# A helical minibinder against a bacterial DUF3630 domain-containing protein

Target sequence: MRTNLEFRSSTLMANPPEDEPQGEATARFLAERLPAHGFEVEKVHAEDWGWRIQIHNEAFPLWIGCGFYPEYPDGVLCFIEPSRPFLRRWFRKIPTQATTEKLADALERIVADSGLAQDLRWWSEKENARG

Starting binder sequence: HLSEDERQAIRDNREDMKKLATANADEMARLIPQFLKERAGKPGSSGEAGRSRERFLELVLQGHKQAEAAAASSSQ

A model of the two together, with the target as the first chain:
Amino acid sequence: MRTNLEFRSSTLMANPPEDEPQGEATARFLAERLPAHGFEVEKVHAEDWGWRIQIHNEAFPLWIGCGFYPEYPDGVLCFIEPSRPFLRRWFRKIPTQATTEKLADALERIVADSGLAQDLRWWSEKENARG
Amino acid sequence: HLSEDERQAIRDNREDMKKLATANADEMARLIPQFLKERAGKPGSSGEAGRSRERFLELVLQGHKQAEAAAASSSQ
């Protein structure tokens, strides 16, 4: 399940003032382009660690986190939530994979087509499971 | 429009990220759990906001562990 996208970009990981979180350029760049891929952006807002993009979805809350990835000086980590193939609601399982895979396709196209990113990769199933 | 508590939380995270950006592997593995512990019980530490910060730092640690594993394999 593709949920963790890493890449390097000095443009998309611009360094803001110390009282602003990192990741704004990434979040706004993605949010501007997601509607062309069929996703309605409800909100883009700062968190204390980075930026969040809320995506409209009726079945479950869906969002993208954008933060500084400190493995590289210009590292970006974009992650999709939910990151599990099912959510538990009462006595039911709600599947997430069809929606999160469509969102992952959109993110990959936006970032790869931008020409602004280097070393773009999704974490493998094995890498995701190590957490 | 942020409160001073929210602005301070951002500054604290920016300092944490500076430490992580210059940390070696052993330091990062030690620091991330410490940062998670220090943020517990503070503004933005409950509900969805607290879960999002925890998720992000967990992912940073997971990525670092994978980088350590890759480096160890290359040096073998």

The site on the DUF3630 protein combines acidic loops, around Glu18 and Asp19 and around Glu47 and Asp48, with a hydrophobic surface that includes Trp49, Leu77, Phe79 and Trp123. Binder helix 1 runs along the acidic loops toward target Pro70, while helix 3 covers the hydrophobic surface.

Both the structures and the effects on binding are computational predictions and have not been measured experimentally. Each round applies one or more binder mutations to the working design, the best sequence up to that point, and is compared with it.

## Target Trp49 and the Pro70 loop

Round 1 makes F56M, replacing a helix 3 ring that rests on target Trp49, Gly67 and Phe79. The variant scores level with the working design and is not kept. Methionine meets the same residues, suggesting that a flexible hydrophobic chain can stand in for the ring.

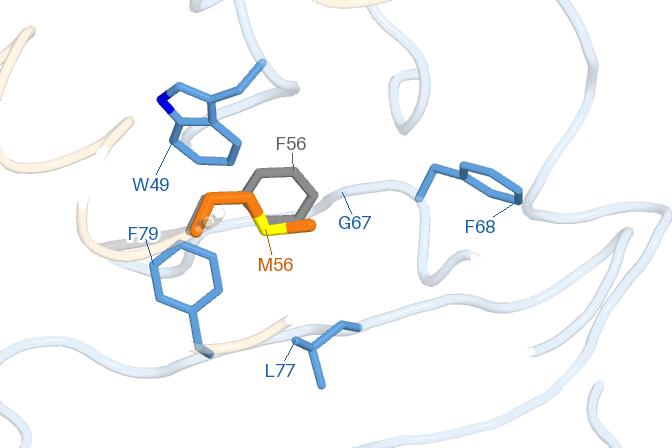
F56M near target Trp49, Gly67 and Phe79, with the old side chain in gray, the new one in orange and target residues in blue. Only one of the repeated predictions is pictured each time, with dashes for its possible hydrogen bonds; the text follows the consensus of the predictions, so the two can differ.

In round 2, N13F replaces a helix 1 asparagine lying against target Asp48 and Trp49. The mutation is predicted to strengthen binding and is carried forward. Phenylalanine has the same partners but probably covers the tryptophan better than a small amide does. Elsewhere, binder Arg11 gains a salt bridge to target Asp19, which may contribute.

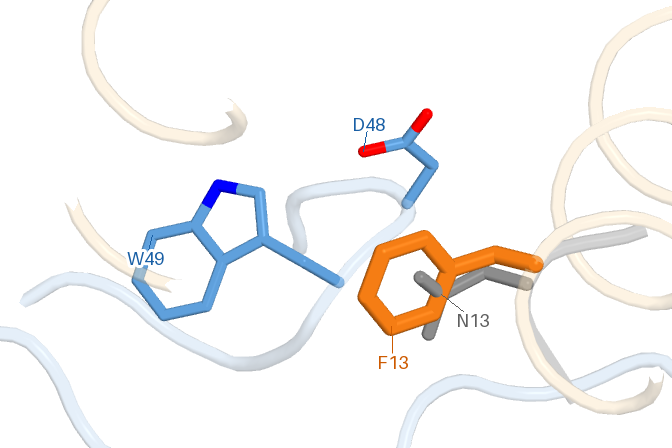
N13F beside target Asp48 and Trp49.

Round 3 tests A21F, where the helix 1 alanine only grazes target Pro70. It scores below the working design and is dropped. The ring reaches target Phe68, Pro70, Tyr72 and Pro73, and these added contacts do not explain the decline.

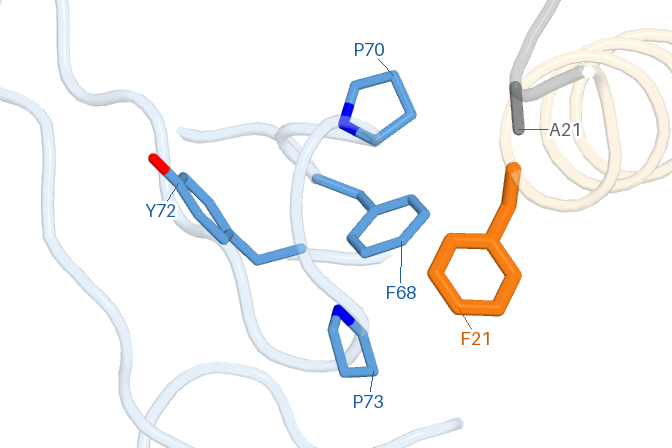
A21F with target Phe68, Pro70, Tyr72 and Pro73.

## The surface around target Phe79

Round 4 reverses a helix 3 charge with R55E. The arginine lies against target Phe79, forms a salt bridge with Glu81 and hydrogen-bonds to Ser83. Predicted binding is essentially unchanged, and the arginine stays. Glutamate gives up those interactions and sits near the like charge of Glu81, so the original ion pair may be worth little.

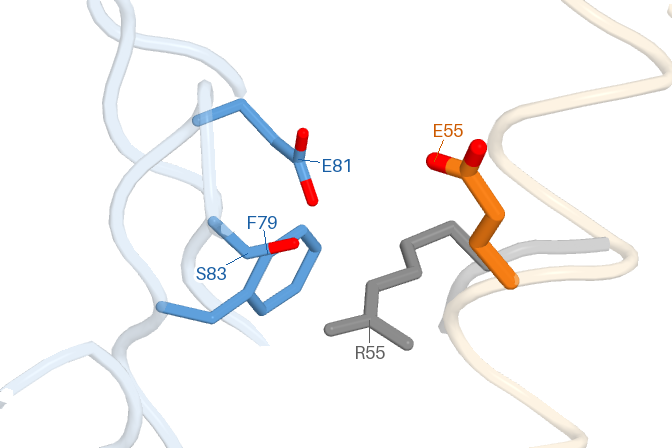
R55E near target Phe79, Glu81 and Ser83.

L59H, in round 5, alters a helix 3 leucine nestled among target Leu77, Phe79 and Trp123. It is predicted to weaken binding and is discarded. Histidine keeps these neighbors and adds a hydrogen bond to target Asn4, which probably fails to repay the cost of placing a polar ring in hydrophobic surroundings.

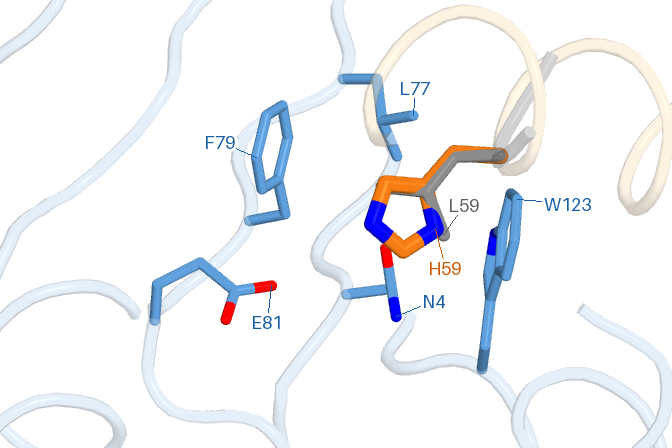
L59H among target Asn4, Leu77, Phe79 and Trp123.

## The acidic loops

Round 6 introduces A49S at a helix 3 alanine in faint contact with target Glu47 and Trp49. The variant scores above the working design and replaces it. The new hydroxyl hydrogen-bonds to Glu47, a plausible gain for very little added bulk. Binder Arg14 also picks up a hydrogen bond to target Gln22.

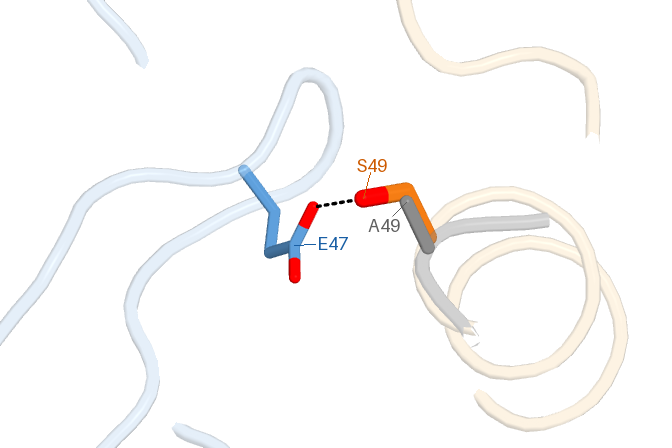
A49S beside target Glu47.

Round 7 pairs R7Y with S52K. Binder Arg7, on helix 1, forms a salt bridge with target Asp19, while binder Ser52, on helix 3, hydrogen-bonds to target Trp49 and touches Trp63. The pair scores below the working design and is set aside. Tyrosine touches Asp19 without pairing with its charge, and lysine loses the hydrogen bond and approaches the positive target Arg52. Salt bridges from binder Arg11 and Glu48 also disappear. Either mutation could be responsible.

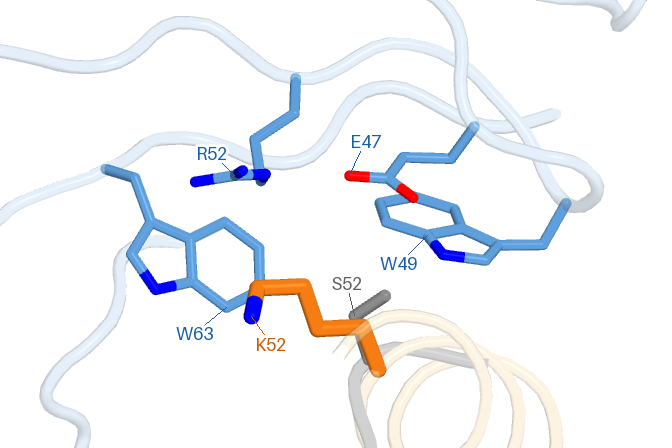
S52K with target Glu47, Trp49, Arg52 and Trp63.

Round 8 changes the same Asp19-paired arginine alone, with R7Q. Binding is predicted to weaken, so the arginine remains. Glutamine still touches target Asp19 but cannot form a salt bridge, and binder Arg11 loses its own bridge as well. Positive charge therefore appears to matter at position 7.

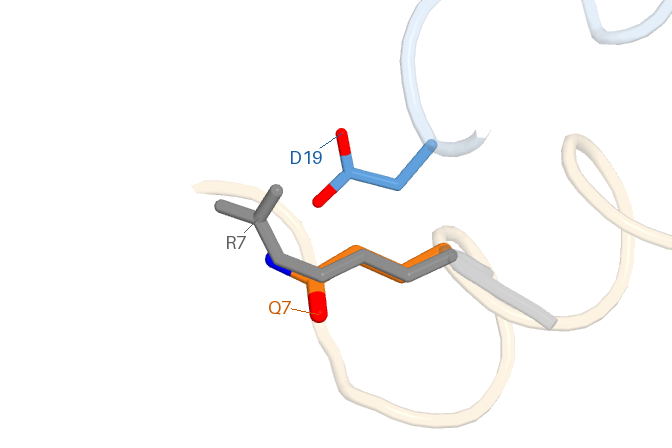
R7Q beside target Asp19.

In round 9, R11E replaces the arginine one helical turn along, also paired with target Asp19. The variant scores far below the working design and is rejected. Glutamate finds no stable partner, and binder Arg7 loses its hold on Asp19 too. Repulsion from the acidic loop is the likely cause.

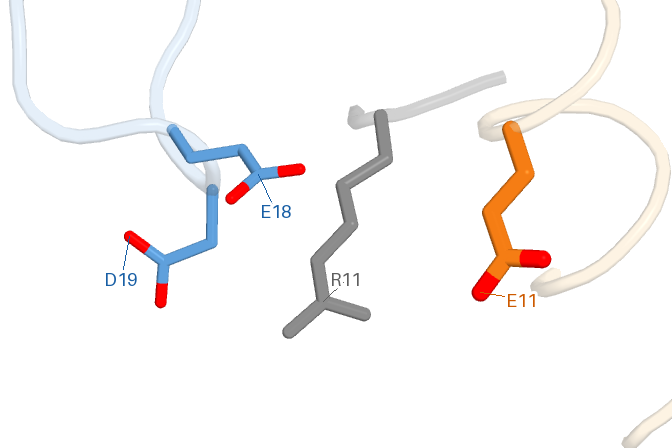
R11E near target Glu18 and Asp19.

Round 10 makes A9S, at a helix 1 alanine that just brushes target Asp48. The prediction hardly moves, and alanine is retained. Serine forms a hydrogen bond to Asp48, perhaps one that merely replaces bonds both groups would make with water.

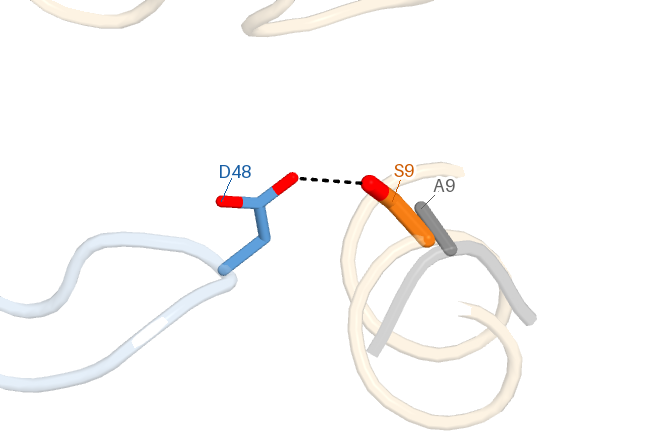
A9S beside target Asp48.

## Target Glu71, Trp49 and the C-terminus

Round 11 tests A67M, where the helix 3 alanine scarcely reaches target Glu71. It scores on a par with the working design and is not adopted. Methionine lies against Glu71, but a nonpolar chain presumably gains little from a charged neighbor.

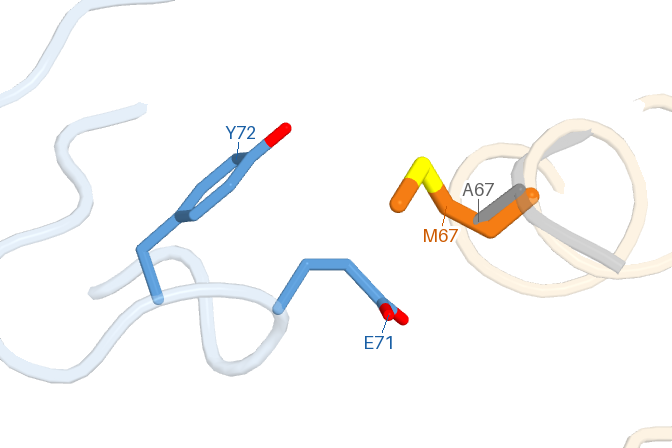
A67M near target Glu71 and Tyr72.

F13Y, in round 12, adds a hydroxyl to the ring covering target Asp48 and Trp49. No appreciable change in binding is predicted, and phenylalanine stays. Tyrosine keeps both partners, consistent with the shared aromatic ring being the useful feature.

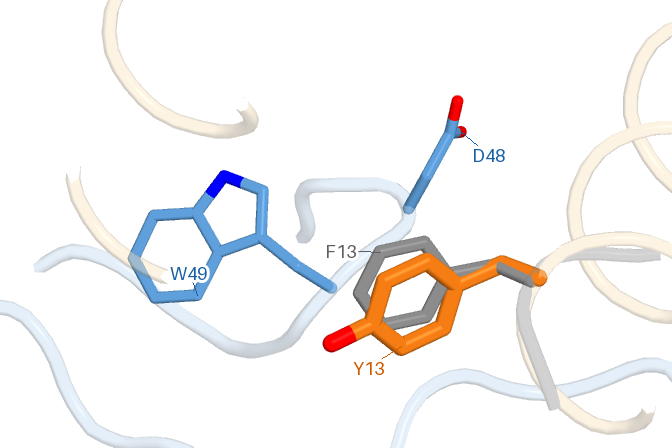
F13Y with target Asp48 and Trp49.

Round 13 combines Q62N and A67R on helix 3. The glutamine touches target Trp123 and hydrogen-bonds to the Glu127 backbone, while the alanine is at the fringe of target Glu71. The variant scores about the same as the working design, which stands. Asparagine bonds instead to the backbone of target Ala129, and arginine forms a salt bridge with target Glu71 and a hydrogen bond to Tyr72. The two mutations may each matter little, or they may cancel.

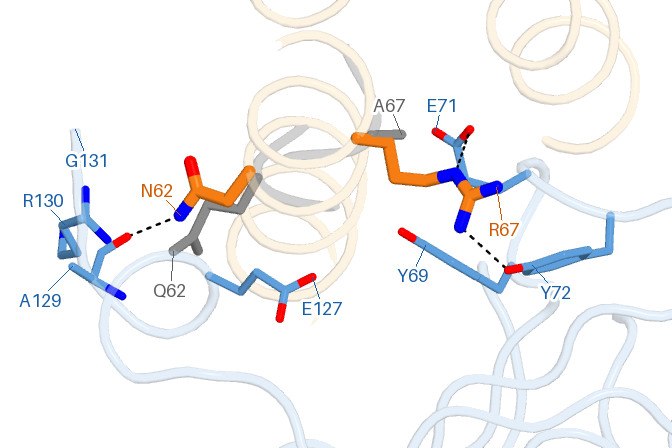
Q62N and A67R with target Glu71, Tyr72, Glu127 and Ala129.

## The hydrophobic surface and the Asp19 loop

Round 14 applies R7N and F56R, changing both the arginine paired with target Asp19 and the ring seated on target Trp49, Gly67 and Phe79. The pair is predicted to weaken binding greatly and is abandoned. The binder cannot be placed reliably, so no new contacts can be assigned. Losing charge at position 7 and forcing charge onto a hydrophobic surface are both plausible causes.

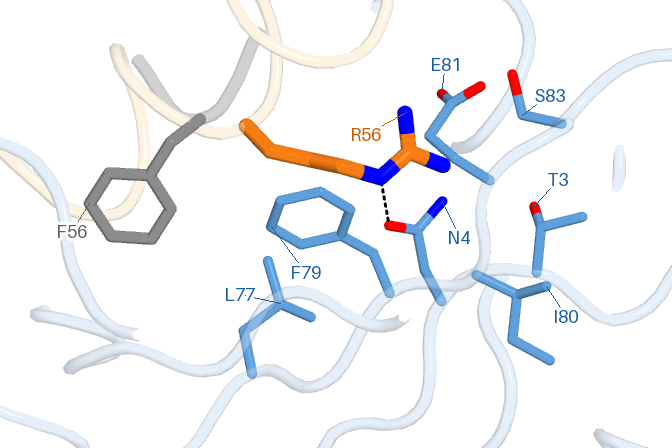
F56R with target Asn4, Leu77, Phe79 and Glu81.

In round 15, F13M and L59M replace the ring against target Asp48 and Trp49 and the leucine among target Leu77, Phe79 and Trp123. This variant scores below the working design and is not kept. Both methionines retain those partners, and binder Met59 also reaches target Asn4, although binder Gln62 leaves Trp123. Flexible chains may fit less snugly, but neither mutation can be singled out.

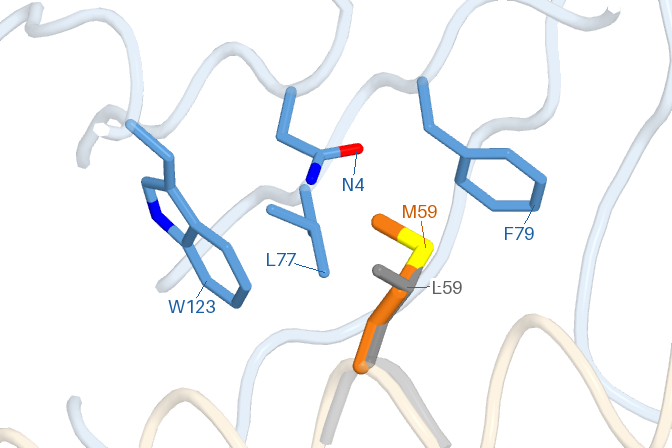
L59M among target Asn4, Leu77, Phe79 and Trp123.

Round 16 makes A9V and R14L on helix 1. The alanine only skims target Asp48. The arginine forms a salt bridge with target Glu18 and hydrogen-bonds to Asn15, Gln22 and the backbone of Pro17 and Glu20. Scoring far below the working design, the pair is discarded. Valine remains marginal, whereas leucine makes no lasting contact, and binder Lys18 loses its salt bridge to target Glu18. Loss of the arginine's polar network is the likelier cause, though R14L is not tested alone.

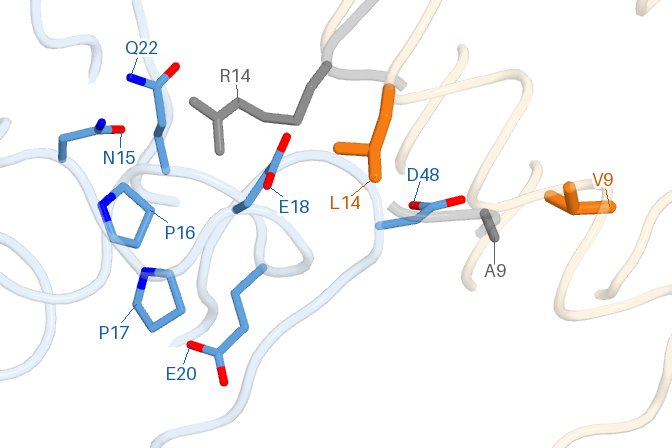
R14L and A9V with target Asn15, Pro17, Glu18, Glu20, Gln22 and Asp48.

## Target Trp123 and Glu81

Round 17 introduces G63I at a helix 3 glycine in slight contact with target Tyr69, Glu71 and Trp123. Predicted binding stays about level, and glycine is retained. Isoleucine settles against target Tyr69, Leu77 and Trp123, but binder Leu59 loses the latter two and binder Gln62 also loses Trp123. The new side chain seems to take over contacts that its neighbors already supply.

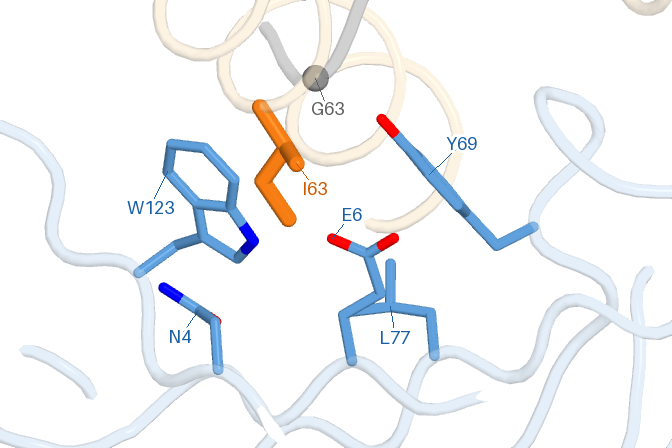
G63I with target Tyr69, Leu77 and Trp123.

R55F, in round 18, replaces the arginine that engages target Phe79, Glu81 and Ser83. The variant scores alongside the working design and is not carried forward. The ring touches Phe79 and Glu81 without the salt bridge or hydrogen bond. Together with R55E, this suggests a tolerant position.

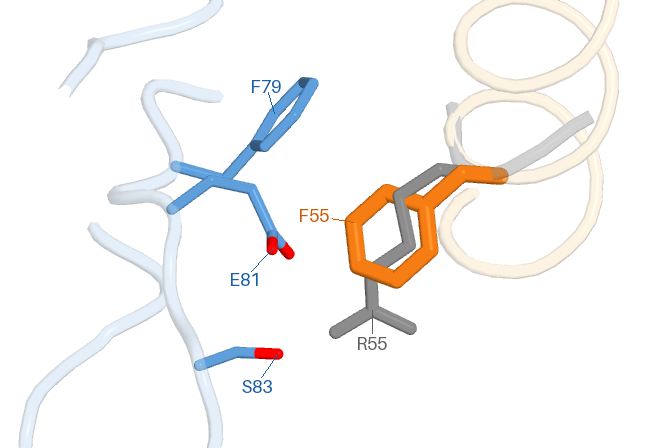
R55F near target Phe79, Glu81 and Ser83.

## Target Glu47, Asp48 and Arg52

Round 19 combines G44Y, at a binder loop glycine that hardly reaches target Asp48, with E48Q, at a helix 3 glutamate that forms a salt bridge with target Arg52. The pair is predicted to strengthen binding and is kept. Tyrosine lies across target Glu47 and Asp48, while glutamine retains only a glancing contact with Arg52. The added packing may outweigh the lost salt bridge, but the separate contributions are unknown.

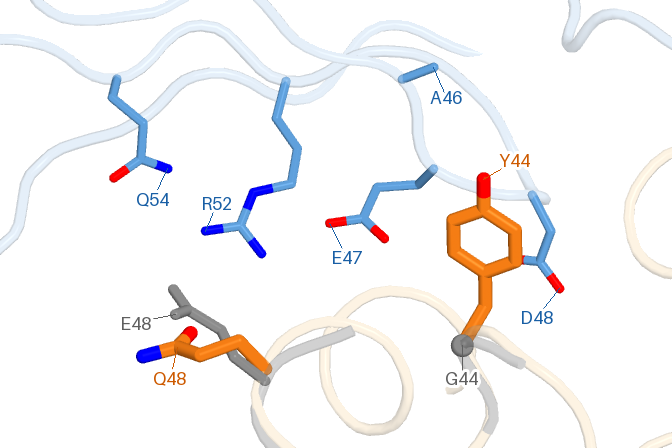
G44Y and E48Q with target Glu47, Asp48 and Arg52.

## The whole interface

The best design carries N13F, G44Y, E48Q and A49S, and scores far above the starting binder with a confidently modeled interface.

Final binder sequence: HLSEDERQAIRDFREDMKKLATANADEMARLIPQFLKERAGKPYSSGQSGRSRERFLELVLQGHKQAEAAAASSSQ

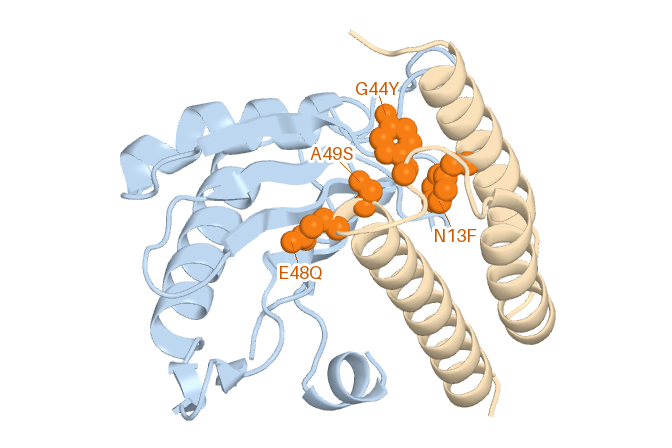
The final complex, with the target in pale blue, the binder in pale orange and side chains that differ from the start as orange spheres.

The predictions favor a positively charged helix 1 face opposite target Glu18 and Asp19, with arginine at binder positions 7, 11 and 14. Neutralizing position 7 is unfavorable and reversing the charge at 11 is strongly so, while the case for 14 rests on its contacts and a paired mutation.

Around the target loop from Glu47 to Trp49, they favor an aromatic ring at binder position 13, a small hydrogen-bonding serine at 49, and tyrosine at 44 together with glutamine at 48. Over the target's hydrophobic surface they favor nonpolar side chains, namely phenylalanine or methionine at binder position 56 and leucine at 59. Histidine at 59 and phenylalanine at 21 are best avoided. Lysine at 52, arginine at 56 and methionine at 13 or 59 are suspect, though each appears only in a pair.

The mutations tried at binder positions 55, 62, 63 and 67, like serine at 9, leave predicted binding much the same even when they add contacts. The models thus favor charge matched to the Asp19 loop and well-fitted nonpolar packing over simply touching more of the target.